# Minibinder substitutions against a peptidase M23 domain-containing protein

The target was a peptidase M23 domain-containing protein from Novosphingobium.

Target sequence: MRFRLAATLLLLPAGLAAHAQPEDLLPKRSAPAPRKPAPAPAQPPAKRETGAPRLVWPTSGAVTAKFGAPVKGLPNNGIDLAAFAGMTVHAAAAGKVVFAGTEPERFGQLILIEHTGGWVTAYAYLGQVKIKEGQTVKARQIIARIGKSGEAKRPGLHFELRKGTSPRNPALYLPIRL

Starting binder sequence: SREENRKLIKKYAKKLYKRLKKLVKGDEEFARDLLAFLMYSLEEAEENGIEVDEEYYENIAEGMDPENKKIVFEMLKQ

Backbone model:
Amino acid sequence: MRFRLAATLLLLPAGLAAHAQPEDLLPKRSAPAPRKPAPAPAQPPAKRETGAPRLVWPTSGAVTAKFGAPVKGLPNNGIDLAAFAGMTVHAAAAGKVVFAGTEPERFGQLILIEHTGGWVTAYAYLGQVKIKEGQTVKARQIIARIGKSGEAKRPGLHFELRKGTSPRNPALYLPIRL
Amino acid sequence: SREENRKLIKKYAKKLYKRLKKLVKGDEEFARDLLAFLMYSLEEAEENGIEVDEEYYENIAEGMDPENKKIVFEMLKQ
């Protein structure tokens, strides 16, 4: 059927076909829109997991929303960083770009990078995307510039770290800034 | 009081915004966004006990074009 083939071709890069549906790799909220109760952070590991990539900060901006903090009534599945238009965005670790494009509902211009061990980083609210799906990137490589896409009301970066599709607190994996 | 602190922050931000606009030749959107970036950076440094010195400013400016780095450092000299 043409629809199924077209969807598979558009949403499943070769590196992902064996592991997950395309939407499983896009950022998700931990829970549906919360009436009540569970404020809780989506994912409980209190410490860095073994085999996780060592991250560098994807931009120099301050954290404006922490992991698990309420964002429009839902727990933040990542962190939000202050920025201004045109600042560089860097790959937080080496990997393969498994998505680069527009996510129309929430994240706007979005990059997903798959790392060793099934880890994924997500970079949302971007302006200019400078890389393409299928491309290999090094840690600290410039991958985009800050914009104001998606749900962003001012220039900034929404950054997620995931094990598979499960969010993790990036602060546990990023270096301490001095 | 909390209300007094908010008023002081607004007054400081207005002064800083006027200087930024002058440095960026009246590009108001850029000045506003850069002001927000600097204010968030300084608040984070204060909350976490980070010393705000020349090295700190070099670190937060790392992803900026050279022209924007000059603006940030000129703001900090005063």

All structures and effects described here were computed from models of the interface, not measured by experiment.

## Binder helix 2 and the target's C-terminus

Trial 1 introduced S41R in helix 2, where the serine had only grazed target Ala62. Against the starting design, S41R was predicted to give a better binder, and it was carried forward. In a shifted pose, Arg41 hydrogen-bonded to the backbones of target Ser60 and Leu178 and lay against Ala62 and Arg177, while binder Asp33 gained a salt bridge to target Arg154. Arginine's reach and multiple hydrogen-bond donors probably outweighed the like charge of Arg177 and some lost packing on target Ala82 and Ala83.

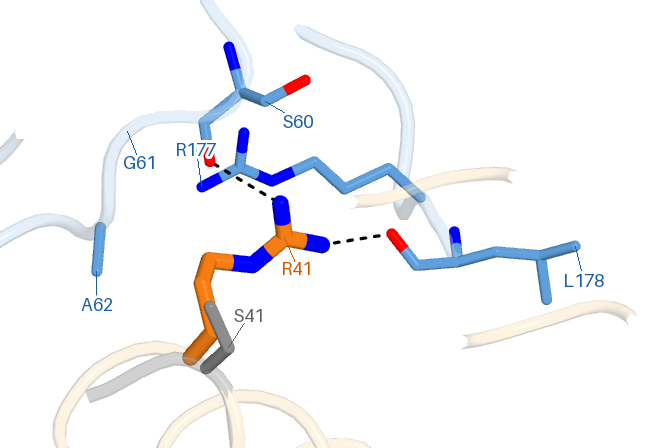
S41R is overlaid on the new pose near target Ser60, Arg177 and Leu178, with the old side chain gray, the new one orange and target residues blue. Only one of the repeated predictions is pictured each time, with dashes for its possible hydrogen bonds; a bond that most other predictions lack is treated as absent in the text.

Trial 2 replaced that backbone-bonding arginine through R41M. The R41M form was predicted to grip the target far less tightly, and it could not be placed reliably. Methionine is long but its side chain donates no hydrogen bonds, suggesting that length alone was insufficient.

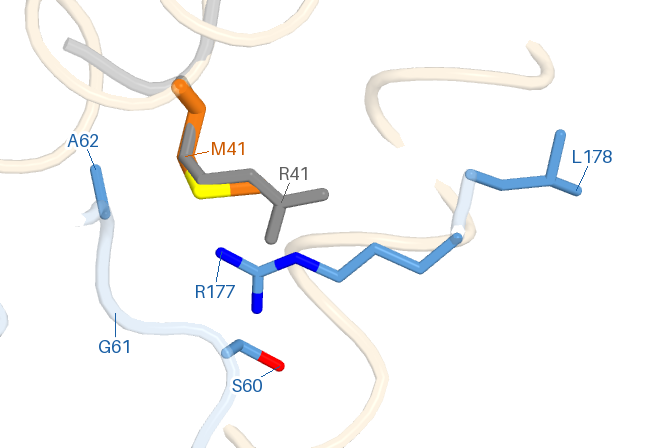
R41M is overlaid on the earlier pose near target Ser60, Ala62 and Leu178.

Trial 3, F30I/R41S, restored the serine and changed binder Phe30, which had rested on target Phe84. Given this pair, the model expected greatly diminished binding. No dependable complex emerged, perhaps because both the arginine's hydrogen bonds and an aromatic contact were removed.

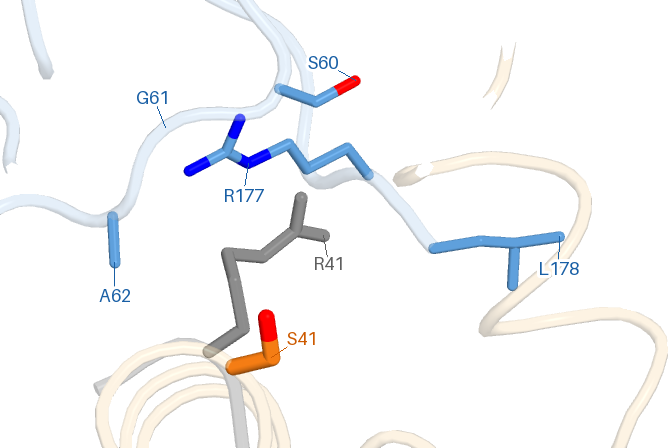
R41S is overlaid on the earlier pose near target Ser60, Ala62 and Arg177.

## The face spanning target Ala62, Arg154 and Ile176

Trial 4 tested Y40I/Y57I. Binder Tyr40 had contacted target Ala62 and Thr64, whereas Tyr57 in helix 3 had no persistent partner. The substitutions boosted predicted affinity and were retained. Ile40 touched only Ala62 and the binder shifted, adding a Glu29 salt bridge to target Arg154 and Phe37 packing on Ala62, but losing the backbone bonds from its Glu62 and Gly63 to target Ser60 and Thr88. A smaller hydrophobic residue may have seated helix 2 better, although neither substitution was tested alone.

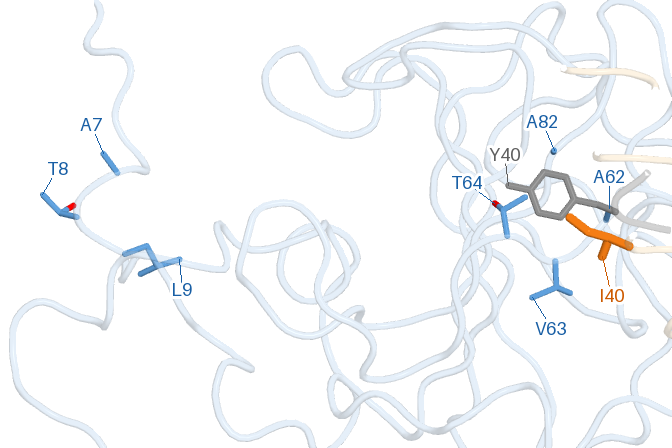
Y40I is shown beside target Ala62, Val63 and Thr64.

Trial 5, R41E/N48L, changed the arginine bridging target Ser60 and Leu178 and a helix 2 asparagine touching target Ile176. Following these substitutions, the target was expected to be bound far worse than by the best design so far. The binding arrangement was unresolved. Glutamate cannot donate arginine's hydrogen bonds and might also be repelled by the target's terminal carboxylate.

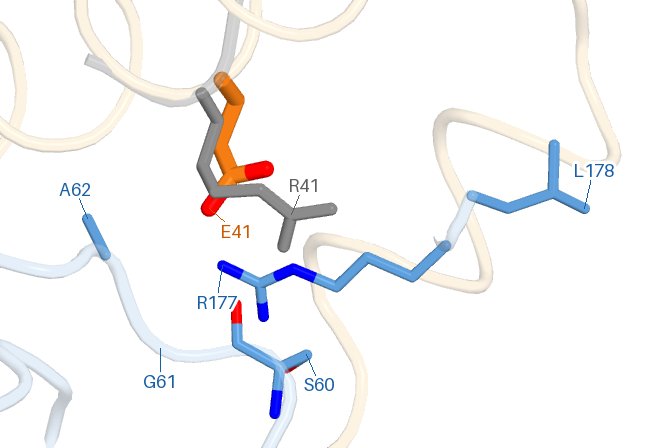
R41E is overlaid on the earlier pose near target Ser60, Arg177 and Leu178.

Trial 6, E29R/E44D, altered two helix 2 glutamates that had formed salt bridges with target Arg154 and Arg177, respectively. Introduced into the binder, the pair gave a severely compromised computed affinity. Arg29 sat near the like charge of target Lys148, and Asp44 made no lasting contact. The shifted binder regained backbone bonds to target Ser60 and Thr88 but lost its Asp33 salt bridge and some packing. Charge reversal and shortened reach probably both contributed.

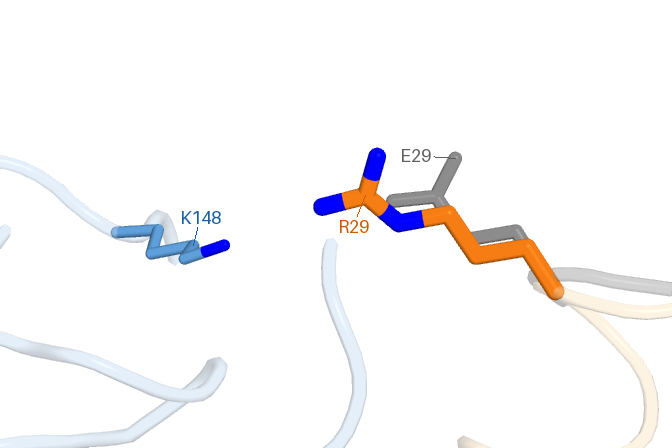
E29R is overlaid on the new pose near target Lys148.

Trial 7, F37W/N48W, enlarged binder Phe37, which had covered target Gly61, Ala62 and Phe84, and Asn48, which had touched target Ile176. Against the best design so far, it was predicted to leave a much poorer binder. No reliable pose was found; either tryptophan may have been too bulky for the space beside helix 2.

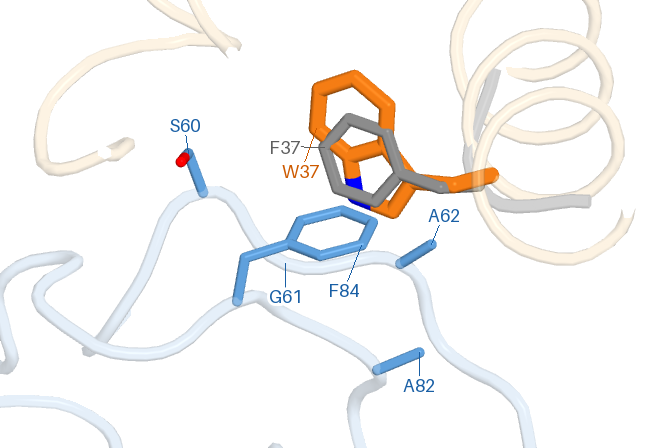
F37W is overlaid on the earlier pose near target Gly61, Ala62 and Phe84.

Trial 8, I40V/E55S, shortened two binder residues: Ile40, against target Ala62, and Glu55 of helix 3, against target Leu178. This form was modelled as gripping the target far less tightly. Its placement was uncertain, and the shorter side chains may have fallen short of their partners.

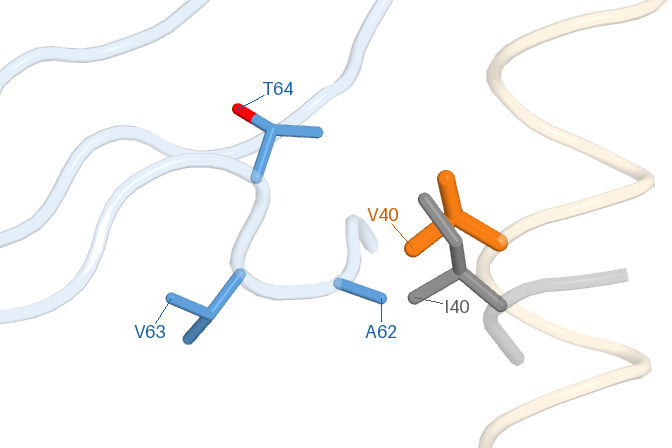
I40V is shown beside target Ala62, Val63 and Thr64.

## Binder position 41 and the loop after helix 3

Trial 9, R41S/M64W, removed the bridging arginine and enlarged loop residue Met64, which had lain against target Phe84 and Met87. Given both substitutions, the model expected sharply diminished binding. It offered no trustworthy pose, so lost hydrogen bonds and crowding by the rigid tryptophan both remained possible causes.

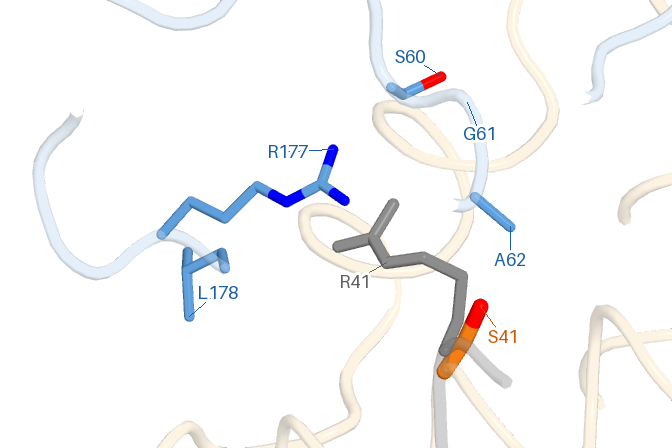
R41S is overlaid on the earlier pose near target Ser60, Gly61 and Leu178.

Trial 10, R41T/D65E, changed the same arginine along with a loop aspartate that lacked steady target contacts. The pair heavily compromised predicted affinity and left the pose undefined. Threonine was probably too short to span target Ser60 and Leu178, though D65E was not assessed separately.

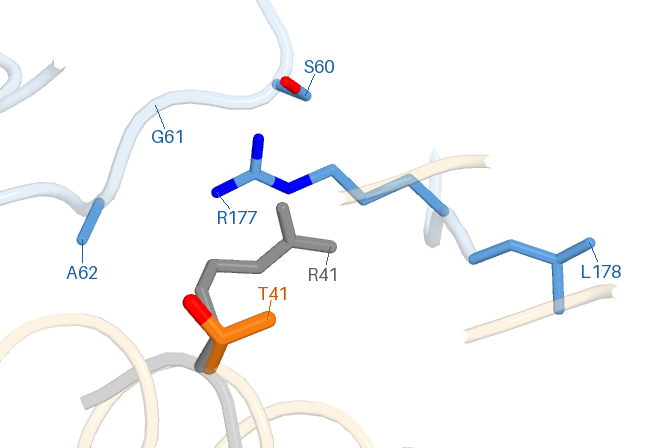
R41T is overlaid on the earlier pose near target Ser60, Ala62 and Leu178.

## The target loops at Phe84 and Arg154

Trial 11 tested Y12K/D33R. Binder Tyr12 in helix 1 had no consistent target contact, while Asp33 in helix 2 had formed a salt bridge with target Arg154. Following these substitutions, the target was predicted to be bound better than by the best design so far, and both were kept. Arg33 hydrogen-bonded to the backbone of target Ala83 and lay along Phe84, Arg154 and Pro155. The pose shifted, giving binder Asn59 a backbone hydrogen bond to target Ser60. These contacts plausibly outweighed the lost salt bridge, although an indirect effect of Lys12, still without a partner, could not be excluded.

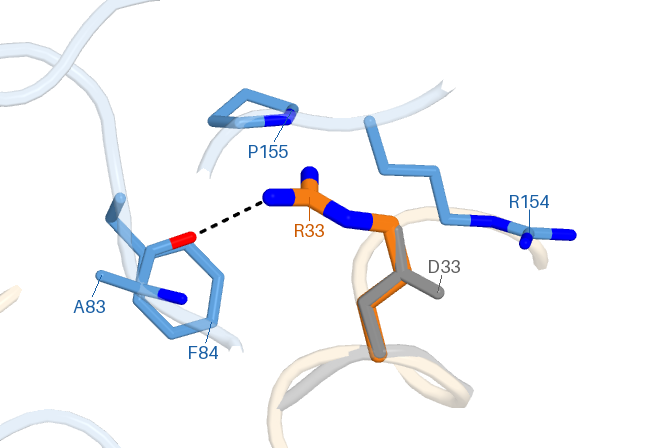
D33R is shown among target Ala83, Phe84, Arg154 and Pro155.

Trial 12, R33D/N59K, reverted the arginine bonded to target Ala83 and replaced Asn59 of helix 3, which had contacted target Ser60 and Leu178. Introduced together, they gave a much lower predicted affinity. Asp33 recovered the Arg154 salt bridge and touched Phe84, and Lys59 still met Leu178, but both positions lost their hydrogen bonds. The ion pair apparently could not compensate for these and the reduced packing.

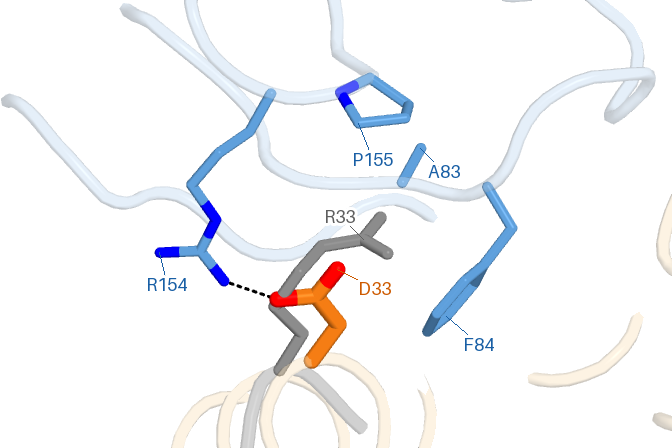
R33D is shown among target Ala83, Phe84, Arg154 and Pro155.

## Binder helix 2 and the end of helix 3

Trial 13, R41T/G63I, changed the bridging arginine and a loop glycine that had brushed target Gly86, Met87 and Thr88. Against the best design so far, the result was predicted to be a far poorer binder. No convincing complex formed in the model. Besides the loss of the arginine's bonds, isoleucine may have strained the loop.

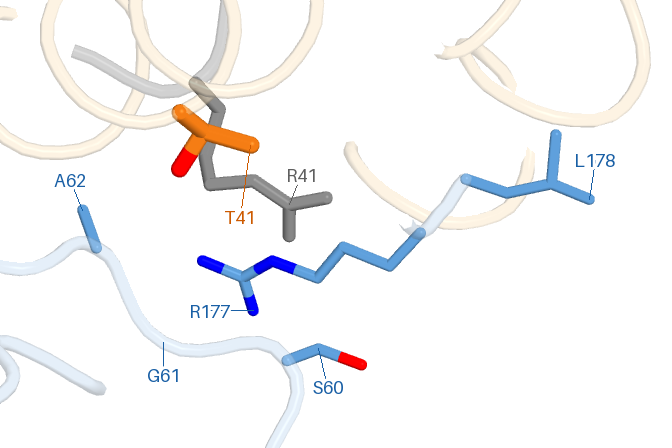
R41T is overlaid on the earlier pose near target Ser60, Arg177 and Leu178.

Trial 14, E44F/G63N, altered that glycine and the binder glutamate paired with target Arg177. This form was expected to hold the target much less tightly. Its position was unresolved; phenylalanine cannot form the salt bridge, and reduced loop flexibility may also have mattered.

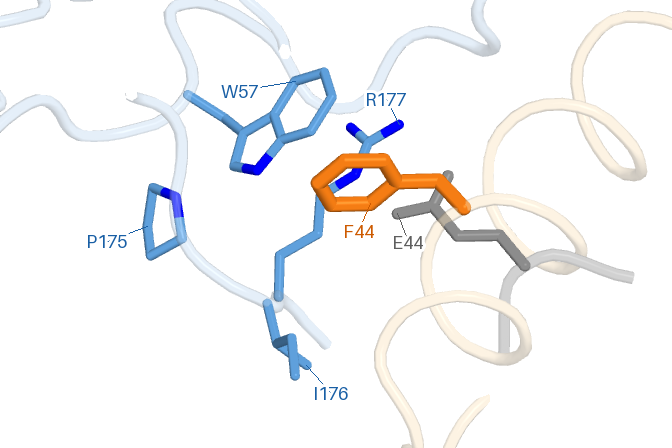
E44F is overlaid on the earlier pose near target Trp57, Ile176 and Arg177.

Trial 15, F37L/R41K, replaced the binder ring contacting target Gly61, Ala62, Phe84 and Met87, together with the bridging arginine. Given this pair, the model expected far weaker binding. No reliable placement remained despite conserved hydrophobicity and charge, suggesting that the flat ring, the guanidinium group or both were important.

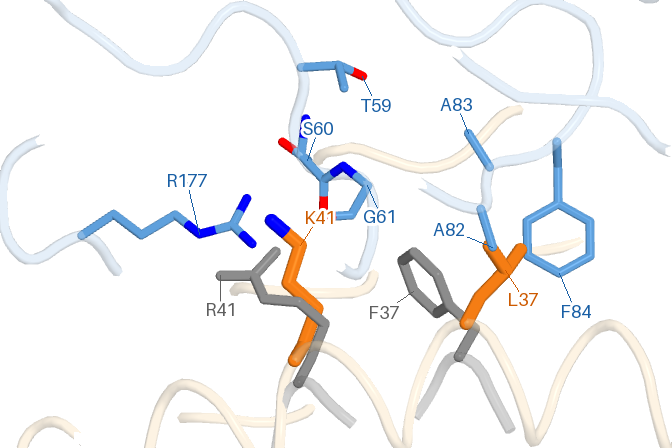
F37L/R41K is overlaid on the earlier pose near target Ser60, Gly61, Phe84 and Arg177.

Trial 16, F30I/I60E, changed binder Phe30, against target Phe84, and Ile60 of helix 3, in slight contact with target Ser60, Met87 and Leu178. The substitutions severely compromised modelled affinity, and the pose became uncertain. Lost aromatic packing or a charge beside nonpolar side chains could have been responsible.

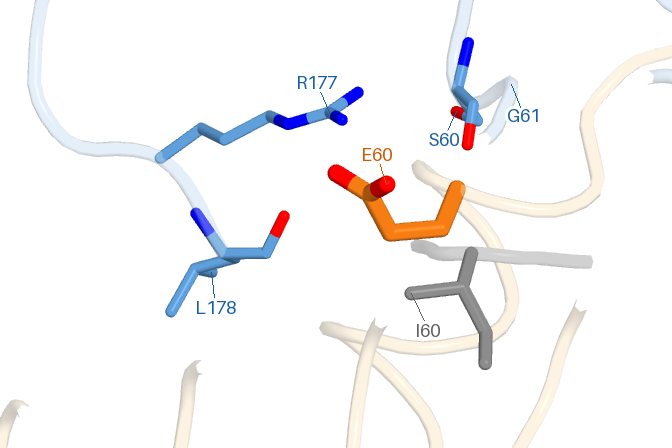
I60E is overlaid on the earlier pose near target Ser60 and Leu178.

Trial 17, R33D/I40P, replaced the arginine bonded to target Ala83 and the isoleucine resting on target Ala62. Introduced into the binder, the pair gave a greatly reduced predicted affinity. No dependable pose was obtained. Proline probably disrupted helix 2, compounding the loss of the Arg33 contacts.

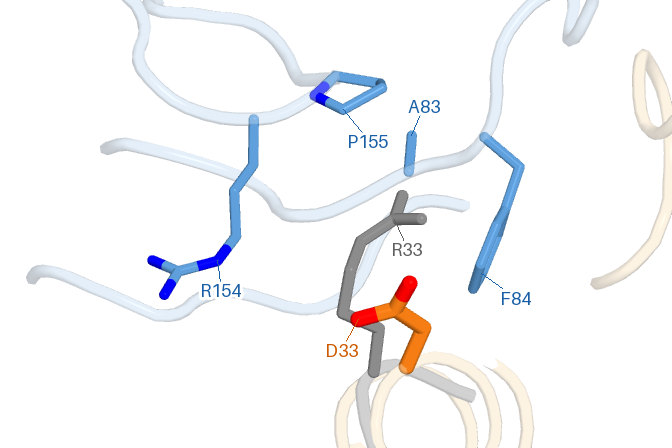
R33D is overlaid on the earlier pose near target Ala83, Phe84 and Arg154.

## The whole interface

The overall best design came from trial 11 and carried Y12K/D33R/Y40I/S41R/Y57I. It was predicted to bind far better than the start, with a confidently modelled interface.

Final binder sequence: SREENRKLIKKKAKKLYKRLKKLVKGDEEFARRLLAFLMIRLEEAEENGIEVDEEYIENIAEGMDPENKKIVFEMLKQ

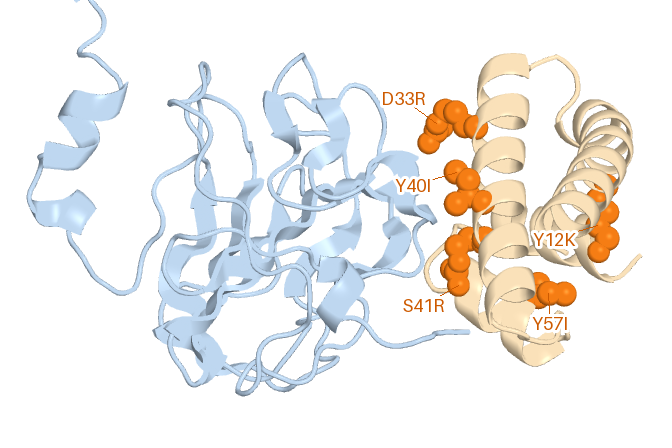
The final complex is shown with the target pale blue, the binder pale orange and side chains differing from the start as orange spheres.

The predictions favored an interface carried by binder helix 2. The clearest preference, and the only one isolated by single substitutions, was for arginine at position 41, reaching the backbones of target Ser60 and Leu178. Paired substitutions supported a second arginine at 33 for the backbone of target Ala83, phenylalanines at 30 and 37 and methionine at 64 around target Phe84, isoleucine at 40 against target Ala62, and glutamate at 44 opposite target Arg177. Binder Asn48, Ile50, Glu55, Tyr56 and Asn59 covered target Ile176 and Leu178.

The predictions disfavored every tested replacement of Arg41. With less certainty about individual causes, they also argued against resizing Phe37, shortening Ile40 or Glu44, placing positive charge at 29 or negative charge at 60, enlarging Gly63 or Met64, and putting proline in helix 2.